# Mutating a minibinder against flavodoxin

The target was a bacterial flavodoxin.

Target sequence: MARILIVYHSQTGNTEKMARAVEEGARGIENARVVLRKAGDASLDDLLQADGLAIGTPENFGYMSGMIKDFFDRTYVAAQDKVFRKPYVVFISAGNDGTGALNAIERIALGYKFKKVYEPVISKGRVTEEILARCRELGATLAGGCQMGIY

Starting binder sequence: SLEEKVKKIKKFFIDFINDEKSLKKAIRQLKEIEKIKDEEEQNDEKAELSQKVIKAKYTGADLEELLN

The predicted pose of the binder on its target:
Amino acid sequence: MARILIVYHSQTGNTEKMARAVEEGARGIENARVVLRKAGDASLDDLLQADGLAIGTPENFGYMSGMIKDFFDRTYVAAQDKVFRKPYVVFISAGNDGTGALNAIERIALGYKFKKVYEPVISKGRVTEEILARCRELGATLAGGCQMGIY
Amino acid sequence: SLEEKVKKIKKFFIDFINDEKSLKKAIRQLKEIEKIKDEEEQNDEKAELSQKVIKAKYTGADLEELLN
Repeated sequence: MARILIVYHSQTGNTEKMARAVEEGARGIENARVVLRKAGDASLDDLLQADGLAIGTPENFGYMSGMIKDFFDRTYVAAQDKVFRKPYVVFISAGNDGTGALNAIERIALGYKFKKVYEPVISKGRVTEEILARCRELGATLAGGCQMGIY
Repeated sequence: SLEEKVKKIKKFFIDFINDEKSLKKAIRQLKEIEKIKDEEEQNDEKAELSQKVIKAKYTGADLEELLN
């Protein structure tokens, strides 16, 4: 059984809509266990137990949310050498292009030595049904690969 | 185990691929990928193949074209 952790922060509900779609997609994979956590509620133990990670944030001031940064600050040192090549994906809700938040997350992921396994989903402006479909695909891709043991 | 992983991938293809032509093509490609000796390279190729199947399922993209 593959354990999938979805960690997200949302202020206006946009990122939460995306996180629910990622959850829905991941739960479509047989024998996947999905754990959905707001960043403030996500623990080191949640990260260590996960076979795959999805990270979701609004882009605030060209960067990830402070709550997602807090999750990284709380888990980084203790996770060293314990999460080598853990598969991850990213989803972002942005007013513009979301690249500041994306780049910041990917730089931190290099420090954990996580493995990027699929292209991020970035919503630019309103969260459309097309974006939600891509979020379902993102979740299924993460969960499917982890369940098949190919990441 | 490796045997369990191959069984899971084949079951996944059978469950998610709707047309016989695309299924046969995906299975043939999986068989070629399994010949790769390096486990990490083999897994990366399996992941790429499986991601095409998922993409077609969730977006409606034409799987046969994705497999070309």

All structures and effects described here are a model's predictions, plausible but never checked by experiment.

## E34M

Glu34, in the binder's second helix, had no lasting contact with the target. Replacing it with methionine weakened the modelled interaction. Met34 made no steady contact either, though elsewhere binder Lys5 and Lys8 lost hydrogen bonds to the target backbone, and Glu40 lost its salt bridge to target Arg85. How a distant mutation caused this was unclear.

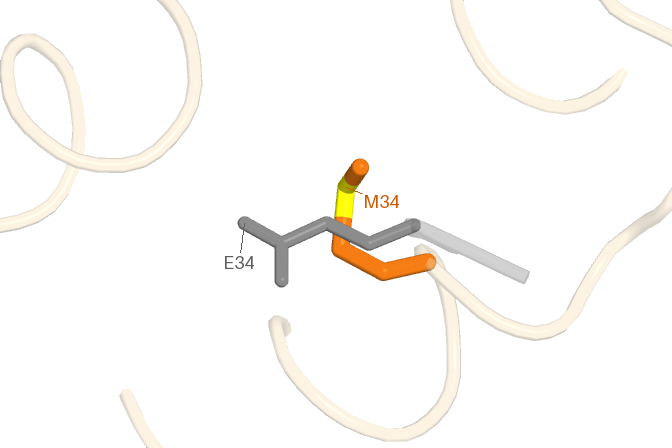
E34M, with no target residue near enough to draw; close-ups show the old side chain in gray, the new in orange and target residues in blue. Throughout, dashed lines are the polar contacts of just the one model drawn; the text goes by what most predictions agree on, which may be fewer bonds.

## K55H and T59H

In the binder's third helix, Lys55 lay against target Glu137, which Thr59 only grazed. With histidine at both positions, the modelled interaction was about as strong as before, and the parent sequence was kept. Both histidines hydrogen-bonded to Glu137, and His59 reached target Ala133 and Arg134. However, binder Gln51 lost its hydrogen bond to target Tyr151, so gains and losses may have cancelled.

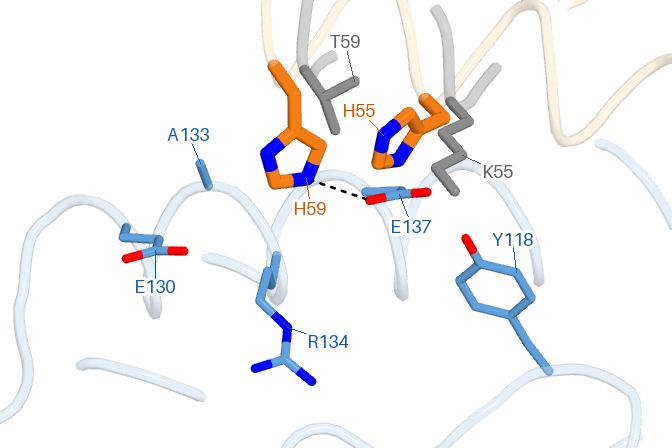
K55H and T59H, with target Ala133, Arg134 and Glu137.

## I9L and K11H

In the binder's first helix, Ile9 touched target Met148 and Ile150, while Lys11 formed a salt bridge with target Glu30. The modelled interaction grew weaker in this double mutant. Leu9 touched only Met148, and His11 had no steady partner. Histidine is shorter than lysine and mostly uncharged, so the lost salt bridge was a plausible cause, though this mutant could not separate the two mutations.

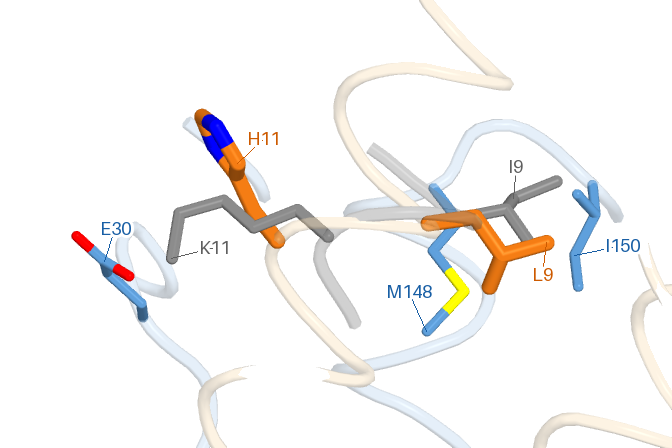
I9L and K11H, with target Glu30, Met148 and Ile150.

## F12K

The ring of binder Phe12 rested on target Met148. Lysine here made the modelled interaction far weaker. Lys12 hardly reached Met148, the binder shifted position, and its Lys5 and Lys8 lost their hydrogen bonds to the target backbone. A flexible, charged side chain was probably a poor substitute for a broad nonpolar ring against methionine.

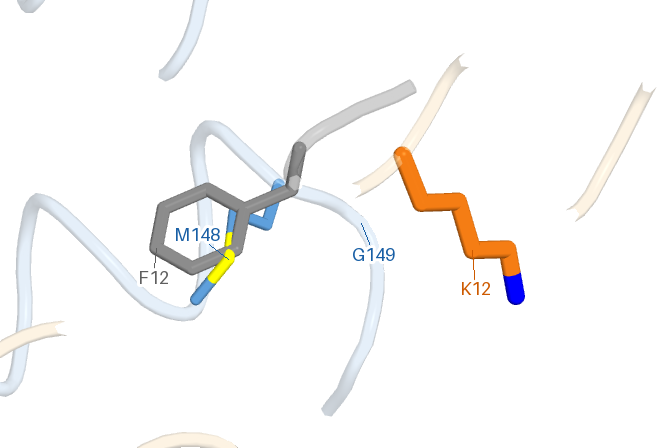
F12K, with the old binder laid onto the new pose beside target Met148 and Gly149.

## N18G

Asn18 sat in a binder loop, with no persistent target contact. The glycine mutant had a weaker modelled interaction. Gly18 also found no partner, and binder Lys8 lost its hydrogen bond to the backbone of target Gln147. Glycine may have loosened the loop, but the contacts offered no clear explanation.

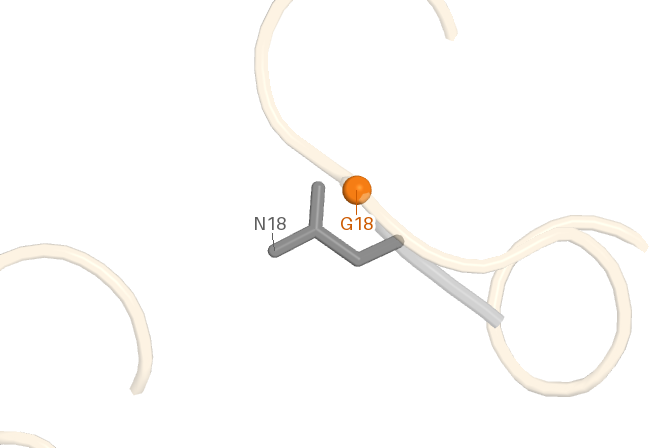
N18G, with no target residue close enough to show.

## V6A and Q51H

Binder Val6 had no steady target contact. Gln51, in the third helix, lay against target Tyr118 and Thr141 and hydrogen-bonded to Tyr151 and the backbone of Val117. Together the mutations strengthened the modelled interaction, and this mutant became the parent sequence.

Ala6 made no lasting contact. His51 gave up the Val117 bond but kept the other contacts and added packing against Tyr151, while binder Lys8 lost its backbone bond. A flat, polar ring may suit this tyrosine-lined spot, although neither mutation was tested alone.

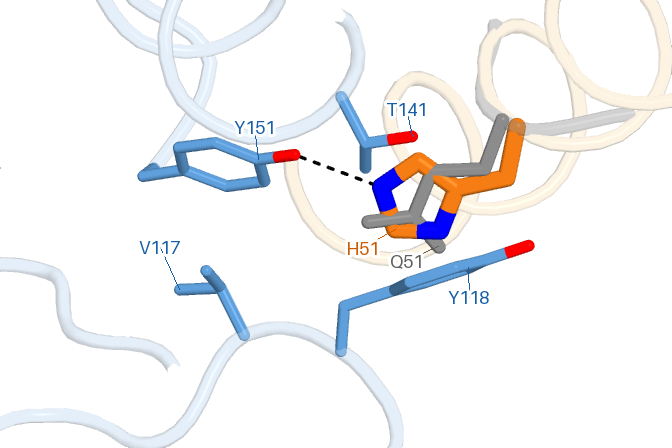
Q51H, with target Val117, Tyr118, Thr141 and Tyr151.

## K5A

Binder Lys5 lay against the target's Gly149, in a loop, and hydrogen-bonded to its backbone. Shortening it to alanine left the modelled interaction essentially unchanged, and the mutation was not kept. Ala5 only brushed target Met148 and Ile150, but binder Lys8 regained its bond to target Gln147, perhaps making up the loss.

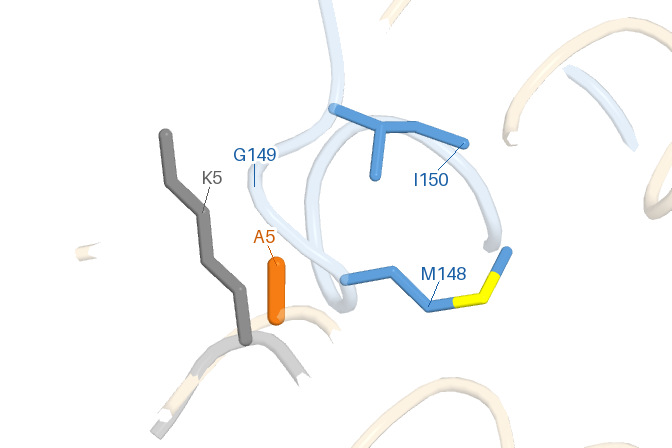
K5A, with target Met148, Gly149 and Ile150.

## Y58K

Binder Tyr58 stretched across Arg136, Glu137 and Ala140 on a target helix. With lysine in its place, the modelled interaction weakened sharply. Lys58 touched only Ala140, and the binder's salt bridges to target Glu30 and Arg85 disappeared. Lysine probably could not cover the surface as the ring had, and its charge may have been unwelcome near Arg136.

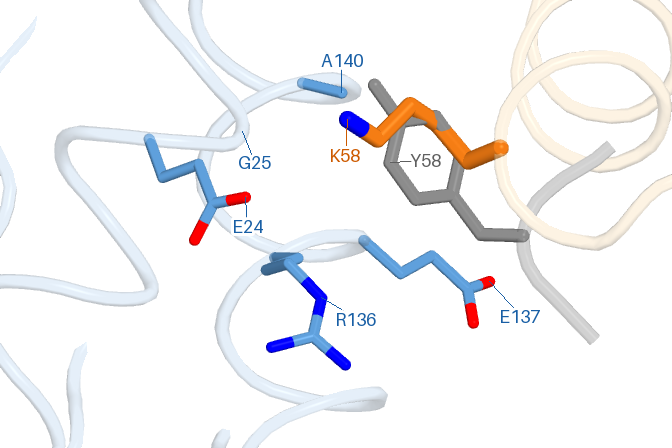
Y58K, with target Arg136, Glu137 and Ala140.

## A47W and Y58H

Binder Ala47 nestled against target Ile150 and Tyr151, while Tyr58 covered target Arg136, Glu137 and Ala140. The result of mutating both was a weaker modelled interaction.

Trp47 added contacts with target Lys115 and Val117 and a hydrogen bond to the Ile150 backbone. His58 bonded to the Glu137 backbone but lost Ala140, and binder Lys11 lost its salt bridge. Either the bulky tryptophan or the smaller ring at 58 could have disturbed the fit; new contacts alone did not guarantee a gain.

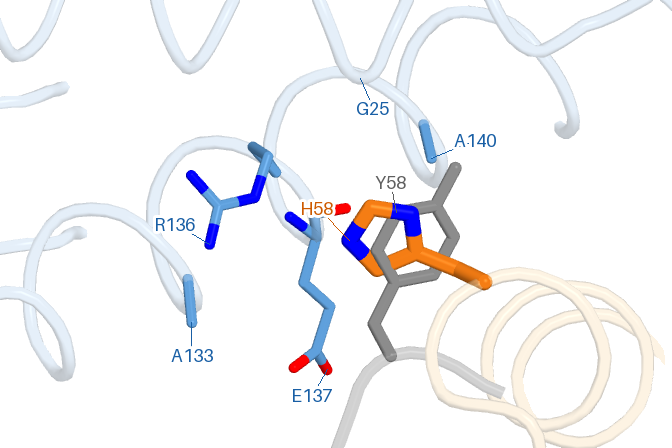
Y58H, with target Arg136, Glu137 and Ala140.

## Y58F

This mutation removed only the hydroxyl from binder Tyr58, leaving the ring that lay over target Arg136, Glu137 and Ala140. The modelled interaction became weaker. Phe58 touched the same residues, and the only contact lost was between binder Asn43 and target Ile150. The hydroxyl may have suited these charged surroundings, but it had shown no steady hydrogen bond, so the cause remained uncertain.

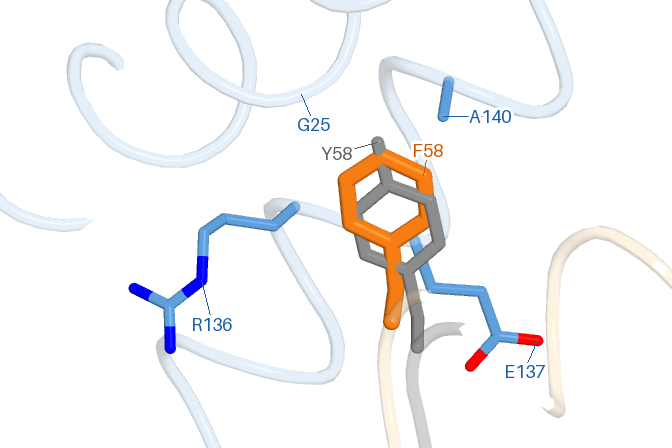
Y58F, with target Gly25, Arg136, Glu137 and Ala140.

## Y58I

Here a branched aliphatic side chain replaced the binder's Tyr58 ring over target Arg136, Glu137 and Ala140. Isoleucine weakened the modelled interaction. Ile58 reached only Ala140, and binder Lys5 and Lys11 lost their polar links to the target. Taken together, the substitutions at 58 suggested that this site favored both tyrosine's broad ring and its polar tip.

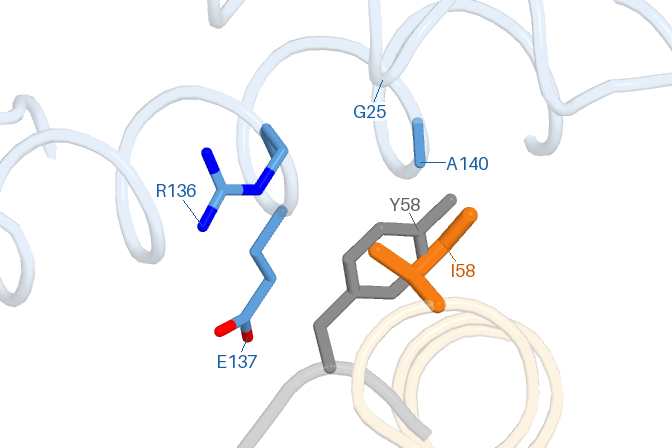
Y58I, with target Gly25, Arg136, Glu137 and Ala140.

## F12T

In the current parent sequence, binder Phe12 touched target Ile29 as well as Met148. The modelled interaction lost strength with threonine there. Thr12 kept Met148 but not Ile29, and binder Phe16 also came away from Ile29. As with lysine, the likely problem was the loss of a large nonpolar surface against these hydrophobic residues.

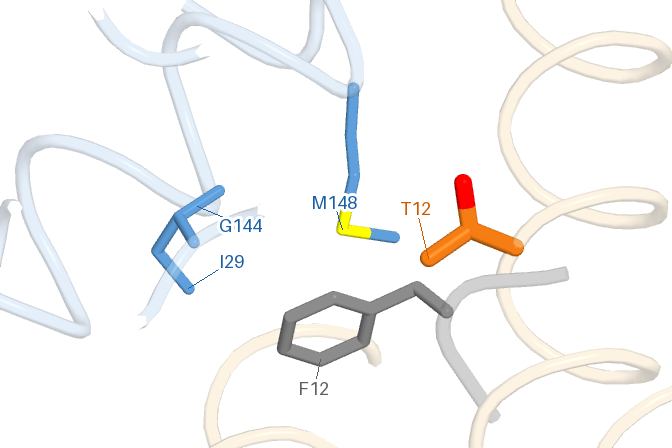
F12T, with target Ile29, Gly144 and Met148.

## I54Y

Binder Ile54 sat against Ala140 and Thr141 on the target helix. Swapping in tyrosine gave a weaker modelled interaction. Tyr54 touched the same residues, while binder Phe16 lost target Ile29 and binder Lys8 regained its backbone bond. The larger ring may have crowded this spot, though the contacts did not establish that.

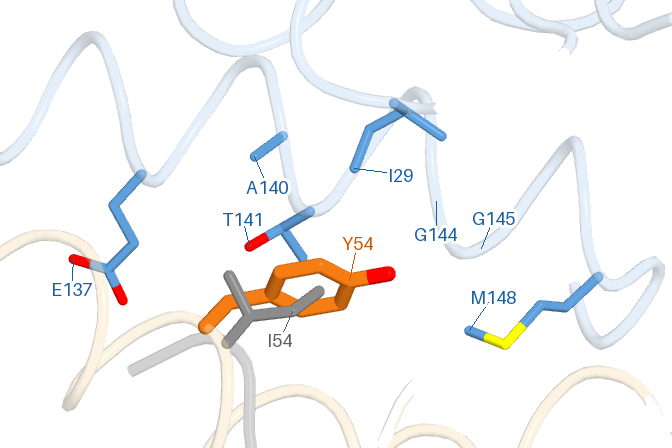
I54Y, with target Ile29, Ala140 and Thr141.

## S50M

Ser50, in the binder's third helix, made only glancing contact with target Met148 and Ile150. Methionine strengthened the modelled interaction, and the mutation joined the parent sequence.

Met50 packed against target Gly144, Gly145, Met148, Ile150 and Tyr151. Glycines lack side chains and can leave a hollow on a helix surface. The long, flexible, nonpolar methionine probably filled space that serine had left empty.

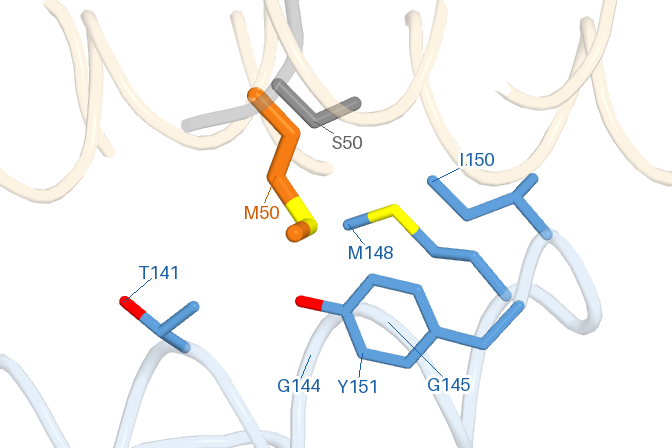
S50M, with target Gly144, Gly145, Met148, Ile150 and Tyr151.

## I9L

Binder Ile9, which touched target Met148 and Ile150, was now mutated on its own. The modelled interaction got stronger, and Leu9 was carried forward.

Leu9 touched only Met148, so extra contacts did not explain the gain. Leucine favors helices more than isoleucine does and may have settled better here. The result cast suspicion on K11H in the earlier double mutant, although the parent sequence had changed in between.

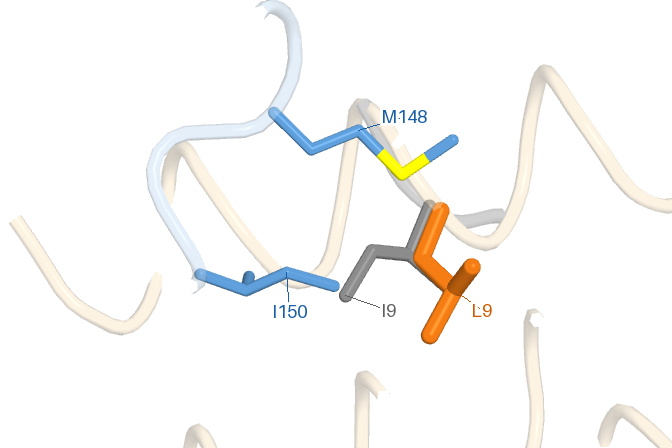
I9L, with target Met148 and Ile150.

## E40A

Glu40, in the binder's third helix, formed a salt bridge with Arg85 in a target loop. Alanine made little difference to the modelled interaction, and the parent sequence stayed as it was. Ala40 had no steady target contact, suggesting that the bridge had contributed little, as is common when water competes for the charges.

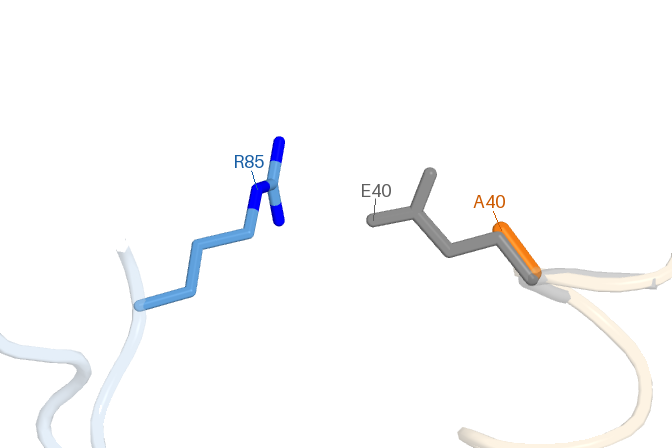
E40A, with target Arg85.

## The final design

The best design carried V6A, I9L, S50M and Q51H. Its modelled interaction was far stronger than that of the starting binder, and its interface was predicted with confidence.

Final binder sequence: SLEEKAKKLKKFFIDFINDEKSLKKAIRQLKEIEKIKDEEEQNDEKAELMHKVIKAKYTGADLEELLN

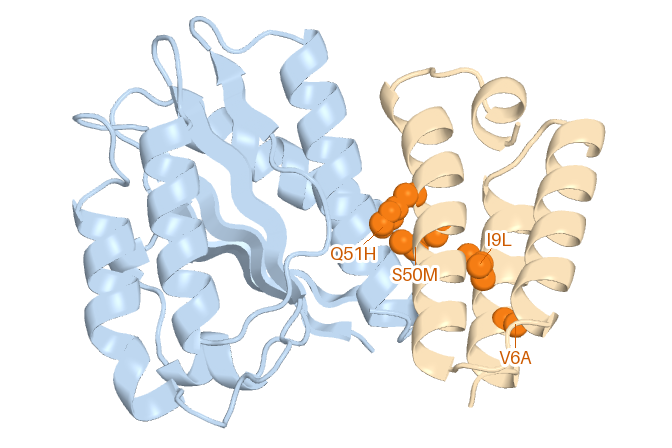
The final complex, with the target in pale blue, the binder in pale orange and the mutated side chains as orange spheres.

## What this target wants from a binder

The predictions favored nonpolar packing around target Gly144, Gly145, Met148 and Ile150, supplied by the binder's first and third helices. That meant a large ring at binder position 12, leucine at 9 and methionine at 50. Further along the target helix, they preferred isoleucine to tyrosine at 54, and tyrosine over every alternative tried at 58, facing target Arg136, Glu137 and Ala140.

Histidine at binder position 51, beside target Tyr118 and Tyr151, was favored, though only tested alongside V6A. Lysine at 11, opposite target Glu30, seemed worth keeping, whereas binder Lys5 and Glu40 could each become alanine with little predicted effect.

The predictions argued most strongly against lysine at binder positions 12 and 58. They also disfavored threonine at 12 and the pairing of Trp47 with His58. Even positions away from the target needed care, since methionine at 34 and glycine at 18 each weakened the modelled interaction.